# Nanobody substitutions against an S24 family peptidase

The target was an S24 family peptidase from Hyphomicrobiales, possibly a single domain of the full protein. Its site was a group of β-strands and adjoining loops, with hydrophobic side chains bordered by charged ones.

Target sequence: MPEWMLSRMGVRAPHVAAFPSQGDSMTPTINDGDVVFVDTRHRVPSPPGIYALADEFGGVIVKRLEVTSRPGEETITVRISSDNPRHLDRELTLEEITIVGRYIGRFTI

Starting nanobody: QVQLVESGGGLVQAGGSLRLSCAASGRTLIDFLVGWFRQAPGKEREFVAAIVVSTDFTYYADSVKGRFTISRDNAKNTVYLQMNSLKPEDTAVYYCAAVEINEEYVGEYKFDYWGQGTQVTVSS

Predicted starting complex, target first:
């Protein structure tokens, strides 16, 4: 068996990224300064839940995503919301957002 | 199910170095988040550093960045904390802690397994 095949079968590829959360947009679910873990293999906004997104300034933000278009529609639309109700929701197309990974937990420092 | 044993603590002069070890038994740490914490007398326990063992992602408290390095040796099932440029303020009991990471959606991770601690004393 080729060495690359054994590596993929017997060794889990690196896929968990960690980064500090900044700000209060996901409070109380994720607080300022928490370390957030994401599964970087999961880059589609399904199921509904919390995801890390690349922002337009080269940073990473965390938002709740839910697909709002119907199955089979040519254009996929996604609601982007914050768990802190002081932050406004947005609706964008899937092509307008860059998903870095699916939230799988946090660690509070 | 997992037992953690710290070693490598001791007395050291300011500016010196120590390496702490956290040896695990019972289960391999590969799927765990492992962290170092410290507690000085009369103070609350504070976070020092953590490593996602499977991916080698590391994270540090601001107070130790650039001075401390967390690492792992999977063959020995051991996580290390290399402490350089030690200061009297680093004096504390250092604890190793671990929690299994679940790749399905989860909430807050809390460390389930704790070692007994190793004393680090930095004299001026």
């Amino acid at each position: 068996m080729p060495e690359w095949m054994l590596s993929r079968m017997g060794v889990r590829a690196p896929h968990v990224a960690a980064f500090p959360s900044q700000g209060d947009s996901m409070t109380p679910t994720i607080n300022d300064g928490d370390v957030v873990f994401v599964d970087t293999r999961h880059r589609v906004p399904s199921p509904p839940g919390i995801y890390a997104l690349a922002d337009e300034f080269g940073g990473v933000i965390v938002k709740r995503l839910e697909v709002t278009s119907r199955p089979g529609e040519e254009t996929i639309t996604v609601r982007i919301s914050s768990d802190n109700p002081r932050h406004l929701d947005r609706e964008l197309t899937l092509e307008e957002i860059t998903i870095v990974g699916r939230y799988i937990g946090r660690f509070t420092i | 199910q997992v037992q953690l044993v710290e070693s490598g603590g001791g007395l050291v002069q300011a500016g010196g170095s120590l390496r702490l070890s956290c040896a695990a038994s019972g289960r391999t740490l590969i799927d765990f988040l492992v962290g170092w914490f410290r507690q000085a007398p009369g103070k609350e326990r504070e976070f020092v550093a953590a490593i996602v063992v499977s991916t080698d992602f590391t994270y540090y408290a601001d107070s130790v960045k650039g001075r401390f390095t967390i690492s792992r040796d999977n063959a020995k099932n051991t996580v290390y904390l290399q402490m350089n440029s030690l200061k009297p303020e680093d004096t504390a009991v250092y604890y190793c802690a671990a929690v299994e990471i679940n790749e399905e959606y989860v909430g807050e991770y809390k460390f389930d397994y704790w070692g007994q601690g190793t004393q680090v004393t930095v004299s001026s």

Residues are numbered sequentially along each chain, without an antibody scheme. Every structure and binding outcome here was computed, and nothing was measured.

The starting nanobody used its framework and all three complementarity-determining regions (CDRs) to reach the site, which included target Val16, Val35, Phe37 and the stretch from Ile104 to Ile109. Each variant was compared with its parent, the best design up to that point. Substitutions always refer to the binder.

## Tyr105 to Phe

Replacing CDR3 Tyr105 with Phe left predicted binding about the same. Tyrosine only grazed target Ile104, and phenylalanine grazed target Ile104 and Gly105, so the hydroxyl seemed to contribute little.

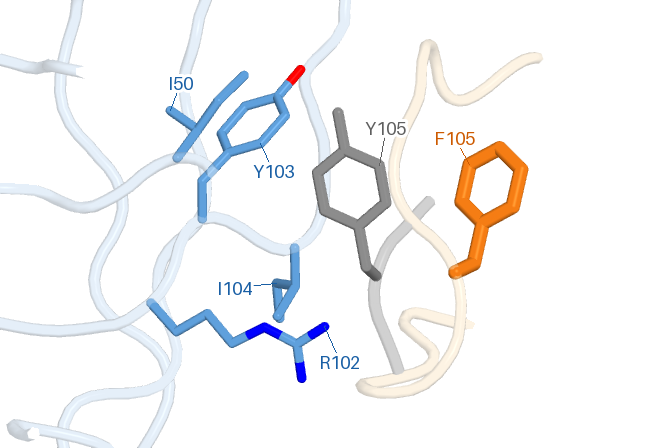
Tyr105 to Phe near target Tyr103 and Ile104, with the old side chain gray, the new one orange and target residues blue. Throughout, dashed lines are the polar contacts of just the one model drawn; the discussion ignores those that don't recur across predictions.

## Thr55 to Ile, Glu100 to Lys, Asn102 to Pro and Glu103 to Leu

Together, these CDR2 and CDR3 substitutions were predicted to impair binding, and the complex could not be modelled reliably. In the parent, Thr55 hydrogen-bonded to the backbone of target Val16, and Glu103 formed a salt bridge with target Arg41. Neither replacement could make those bonds, but no single substitution could be blamed.

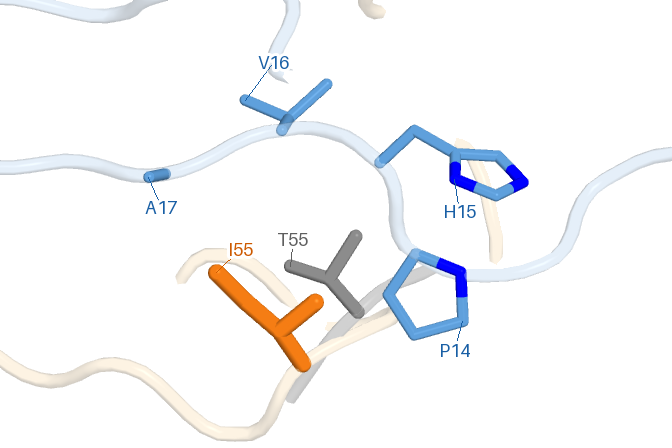
Thr55 to Ile beside target Pro14, His15 and Val16.

## Ile101 to Tyr

With Tyr in place of CDR3 Ile101, the variant ranked about level with the parent. Isoleucine had brushed target Ile104, whereas the larger ring reached target Phe37. The binder shifted, bringing its Phe57 onto that same residue and drawing its Val52 away, so gains and losses may have cancelled.

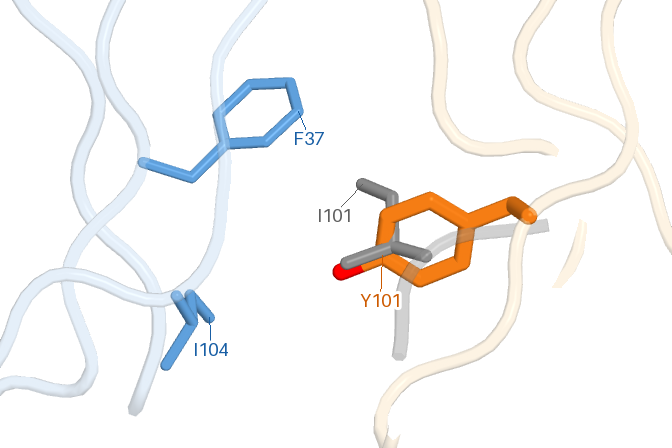
Ile101 to Tyr with target Phe37 and Ile104.

## Tyr109 to His

Changing CDR3 Tyr109 to His had a negative predicted effect and left the binding geometry uncertain. Tyrosine had lain against target Phe37 and Gly105 while hydrogen-bonding to the backbone at target Ile104 and Arg106. The smaller, more polar histidine probably suited this environment less well.

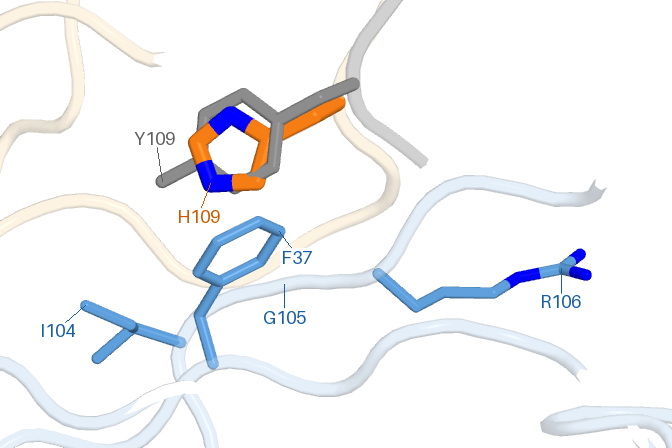
Tyr109 to His among target Phe37, Ile104, Gly105 and Arg106.

## Tyr105 to Ala

Shortening Tyr105 to Ala made no appreciable difference to predicted binding. Alanine kept the marginal contact with target Ile104, suggesting that this parent had little use for the ring.

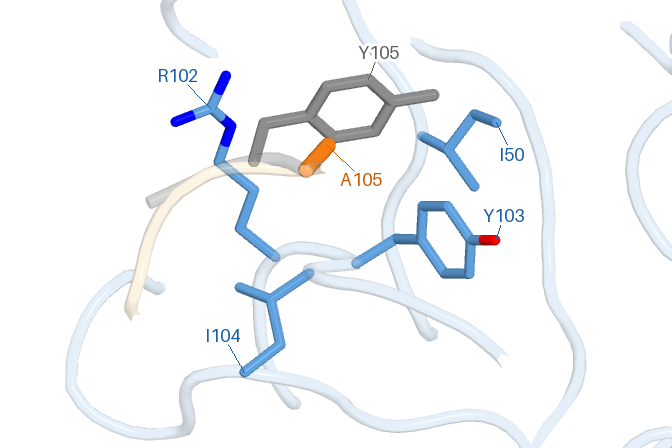
Tyr105 to Ala near target Tyr103 and Ile104.

## Glu103 to Gln

The CDR3 substitution Glu103 to Gln was predicted to improve binding, and this variant became the parent. Glutamate's hydrogen bond to target His15 and salt bridge with target Arg41 gave way to a hydrogen bond to the backbone of target Pro14 and contact with target Asp39. A neutral amide plausibly sat more easily beside that aspartate.

Further along the loop, binder Tyr105 settled against target Ile104. The backbones of binder Val106 and Gly107 gained hydrogen bonds to target Ile104 and Tyr103, respectively, although binder Tyr109 lost its bond to target Ile104.

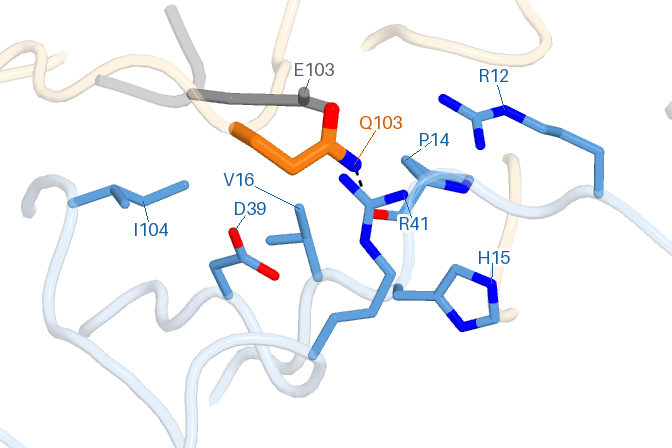
Glu103 to Gln among target Pro14, His15, Asp39 and Arg41.

## Thr55 to Ile

On its own, Thr55 to Ile ranked higher and was carried forward. In this parent, the CDR2 threonine made only slight contact with target Val16; isoleucine lightly touched both target Val16 and Ala18. A nonpolar side chain may have suited these neighbors, though such faint contacts explained little. Elsewhere, binder Tyr59 gained a hydrogen bond to the backbone of target Gly33, and binder Gln103 lost its bond to target Pro14.

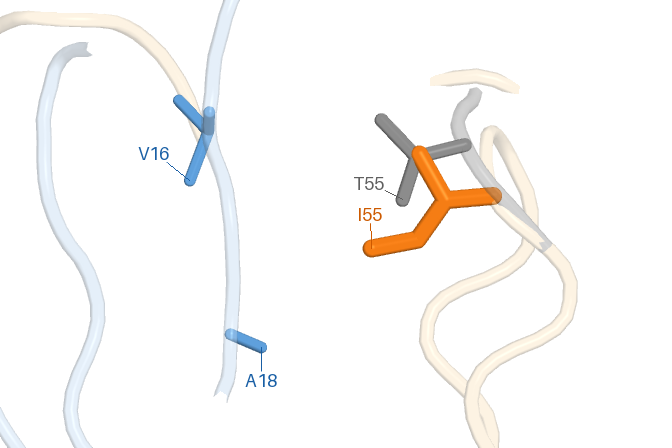
Thr55 to Ile beside target Val16 and Ala18.

## Tyr59 to Phe

Converting CDR2 Tyr59 to Phe gave an expected stronger binder, which became the next parent. The hydrogen bond to target Gly33 disappeared, but the ring kept its contacts with target Val35 and Ile109 and also reached target Phe107. This greasy patch apparently favored nonpolar packing over the hydroxyl's bond.

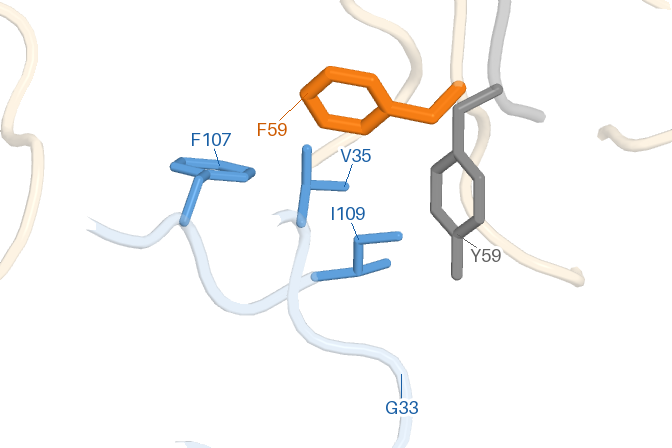
Tyr59 to Phe with target Gly33, Val35, Phe107 and Ile109.

## Phe59 to Tyr, Asn102 to Pro, Gln103 to Leu and Asp112 to Ala

This combination ranked far lower than the parent. Tyr59 regained its bond to target Gly33 and lost contact with target Phe107, reversing the preceding step. Leu103 kept only target His15, where glutamine had also reached target Val16 and Asp39. Proline at binder position 102 may have constrained CDR3, while binder position 112 had no consistent contact either way. The loss could not be divided among the substitutions.

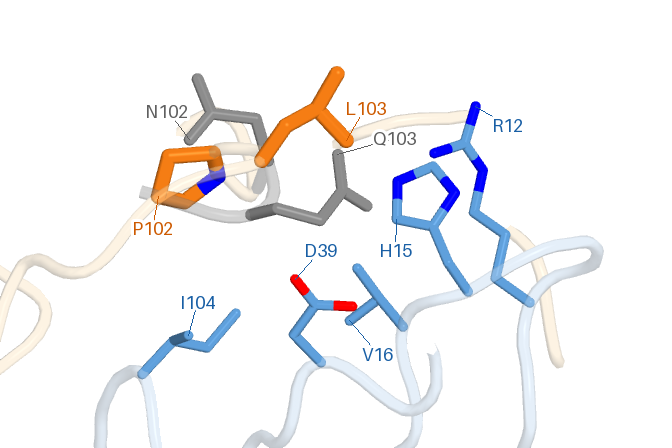
Gln103 to Leu and Asn102 to Pro near target His15, Val16, Asp39 and Ile104.

## Phe57 to Tyr, Gln103 to Arg, Gly107 to Asp and Glu108 to Arg

The predicted effect of these substitutions was negative. CDR2 Phe57 had covered target Ala18, Phe19 and Val35, but tyrosine retained only the alanine. In CDR3, Arg103 lay near target Arg41 and Arg108 near target Arg106, while Asp107 preserved glycine's backbone bonds. Charge repulsion and reduced packing were both plausible causes.

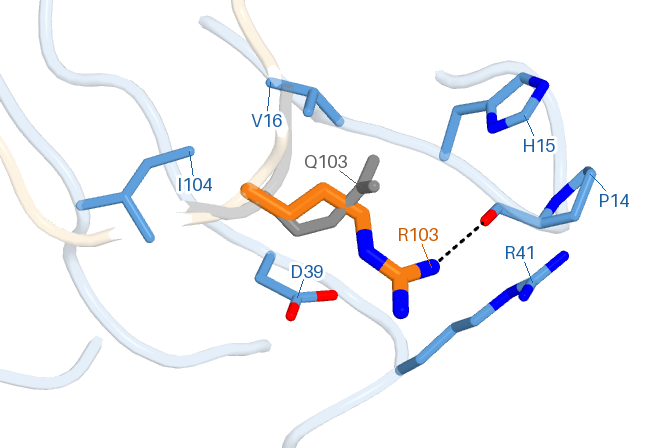
Gln103 to Arg near target Pro14, Asp39 and Arg41.

## Tyr105 to Ser

Substituting Ser for Tyr105 produced an expected weaker binder. In this parent, the ring rested against target Tyr103 and Ile104, whereas serine only skimmed the isoleucine. Binder Val106 and Gly107 also lost their backbone bonds to that segment. Alanine had been tolerated in the starting design, so the ring's value probably depended on the loop's arrangement.

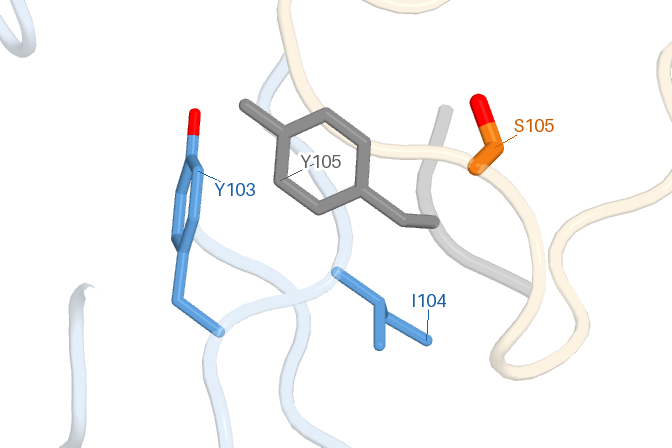
Tyr105 to Ser beside target Tyr103 and Ile104.

## Phe59 to Ile, Asn102 to Arg, Glu104 to Asp and Val106 to Asp

These substitutions were jointly predicted to improve binding, and all passed into the new parent. Ile59 maintained the contacts with target Val35, Phe107 and Ile109, so an aromatic ring appeared unnecessary there. In CDR3, Arg102 touched the target only faintly and Asp104 had no regular contact. Asp106 leaned against target Tyr103, without valine's backbone bond to target Ile104.

Binder Ile55 now nestled against target Val16 and Ala17, and binder Leu33 reached target Phe107, while binder Tyr105 lost its packing. The benefit could not be assigned to any one substitution.

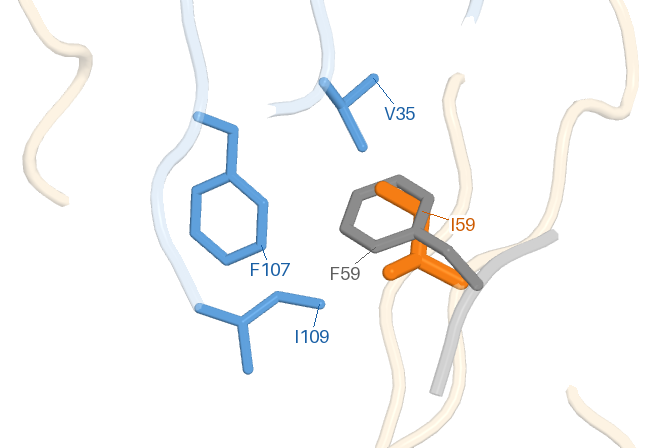
Phe59 to Ile against target Val35, Phe107 and Ile109.

## Gly107 to Asp

Introducing Asp at CDR3 Gly107 was predicted to be roughly neutral. The backbone bond to target Arg106 persisted, and a salt bridge to the same residue was added. Binder Glu108 already paired with that arginine, so another acid may have offered little.

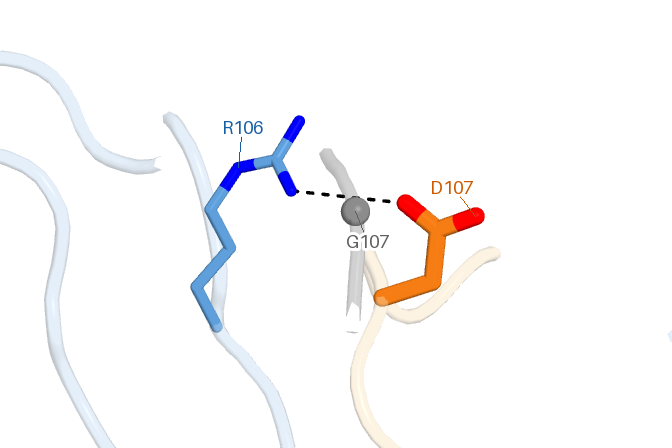
Gly107 to Asp beside target Arg106.

## Phe111 to Leu

Exchanging CDR3 Phe111 for Leu had a strongly negative predicted effect. Phenylalanine had pressed against target Phe107, but leucine found no lasting contact. The binder shifted: its Phe47 and Ile59 also left target Phe107, and its Phe57 left target Val35. The ring seemed to support a whole hydrophobic cluster, which the smaller side chain could not sustain.

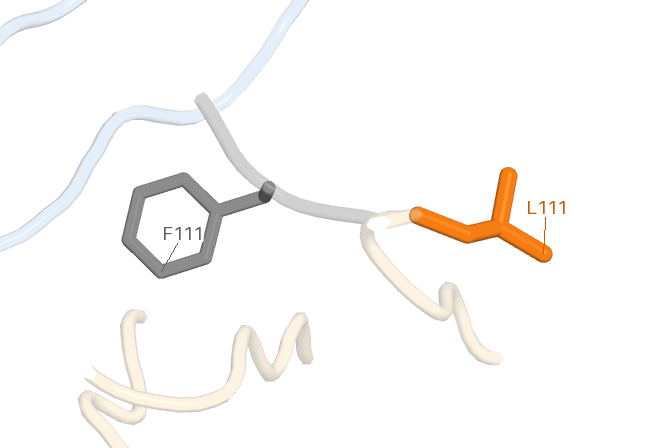
Phe111 to Leu, with the old binder laid onto the new pose and no target residue close enough to be drawn.

## Tyr109 to His

In the current parent, Tyr109 to His again ranked lower. This time histidine was modelled with tyrosine's contacts to target Phe37 and Gly105 and its bonds to the backbone at target Ile104 and Arg106. The contacts therefore did not explain the loss, although a smaller, more polar ring may have packed less favorably.

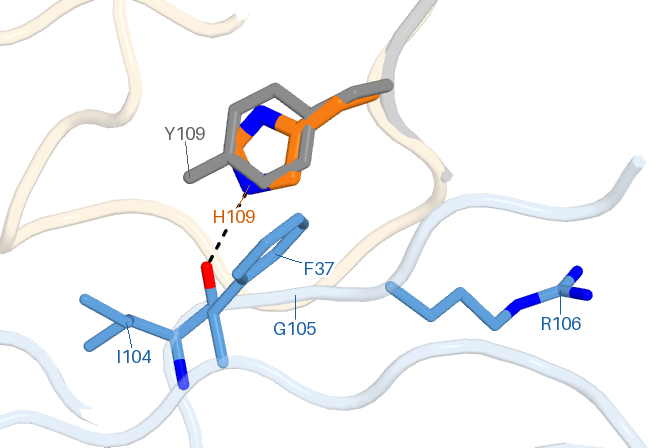
Tyr109 to His with target Phe37, Ile104, Gly105 and Arg106.

## Asp31 to Asn, Gly107 to Asn, Tyr109 to Trp and Phe111 to His

The variant carrying these substitutions was expected to be a much weaker binder. It docked differently, with Asn107 hydrogen-bonded to target Arg64 and Trp109 against target Thr29 and Arg106. Neither retained its backbone pairing with target Arg106. His111 lost target Phe107, and Asn31 in CDR1 lost a slight contact with target Pro14. Altering both CDR3 aromatics was a likely cause, though this was not isolated.

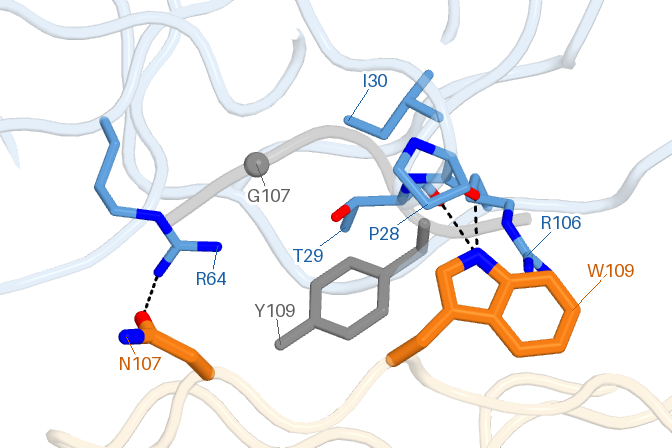
Tyr109 to Trp and Gly107 to Asn near target Thr29, Arg64 and Arg106, with the old binder laid onto the new pose.

## Ile55 to Ala, Phe57 to Leu, Ile59 to Val and Glu108 to Ile

This set was predicted to impair binding severely. In CDR2, Ala55 no longer reached target Val16 or Ala17, Leu57 kept only target Ala18, and Val59 kept only target Ile109. In CDR3, Ile108 still touched target Arg106 but could not form the salt bridge. The smaller CDR2 side chains probably left the hydrophobic surface poorly covered, though the lost charge may also have mattered.

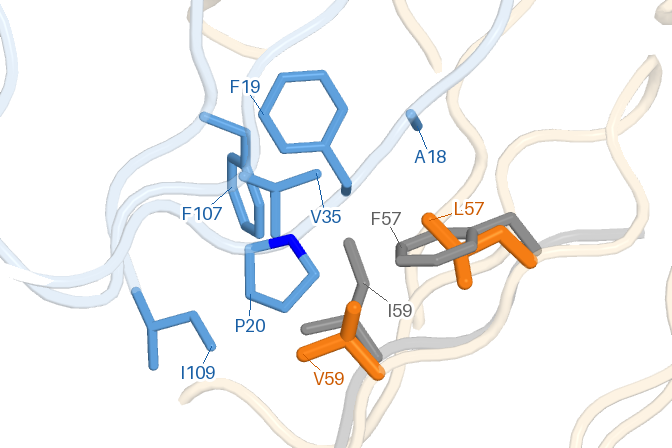
Phe57 to Leu and Ile59 to Val near target Ala18, Phe19, Val35, Phe107 and Ile109.

## Gln103 to Leu

Alone, Gln103 to Leu left the ranking essentially unchanged. Leucine preserved the contact with target Asp39 and added one with target His15. The amide thus seemed dispensable here, consistent with the earlier gain having come from removing glutamate's charge.

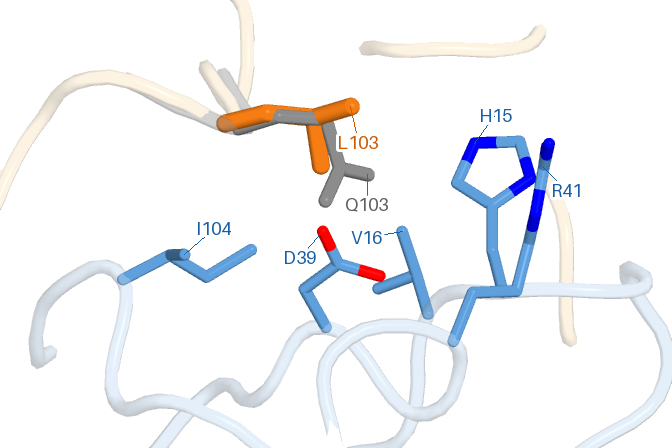
Gln103 to Leu near target His15, Asp39 and Arg41.

## The final design and the target's preferences

The best design carried Thr55 to Ile, Tyr59 to Ile, Asn102 to Arg, Glu103 to Gln, Glu104 to Asp and Val106 to Asp. It ranked far higher than the starting nanobody, and its interface was predicted with confidence.

Final nanobody: QVQLVESGGGLVQAGGSLRLSCAASGRTLIDFLVGWFRQAPGKEREFVAAIVVSIDFTIYADSVKGRFTISRDNAKNTVYLQMNSLKPEDTAVYYCAAVEIRQDYDGEYKFDYWGQGTQVTVSS

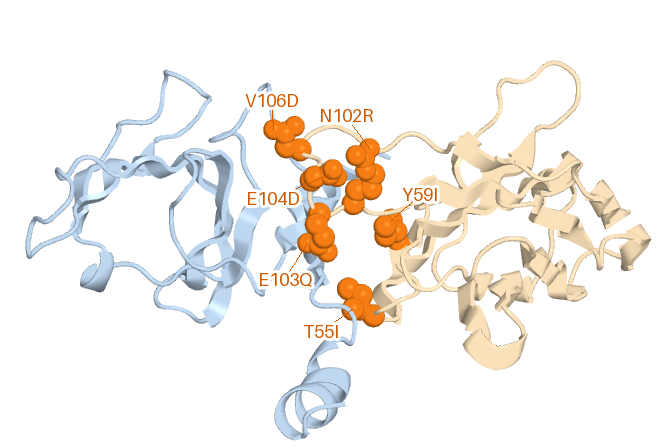
The whole final complex, with the target pale blue, the binder pale orange and side chains that differ from the start as orange spheres.

The predictions favored broad hydrophobic coverage of the target's strands. Binder Leu33, Phe47, Ile59 and Phe111 surrounded target Phe107, while binder Leu33, Val52, Ile101 and Tyr109 met target Phe37. Single substitutions argued most clearly for keeping Phe at binder position 111 and Tyr at 109. In CDR2, the favored side chains were substantial and nonpolar: Ile at 55, Phe or Ile at 59 and, on evidence from combined substitutions only, Phe at 57.

At the polar margin, the models favored an uncharged residue at binder position 103, beside target Asp39. The best design also paired the backbones of binder Gly107 and Tyr109 with target Arg106, and kept binder Glu108 opposite its charge. Another salt bridge there brought no predicted gain.

The predictions argued against shrinking the aromatic anchors or restoring a hydroxyl at binder position 59. Less certainly, they also disfavored trimming the CDR2 side chains, putting proline at binder position 102, and placing positive charges beside target Arg41 and Arg106.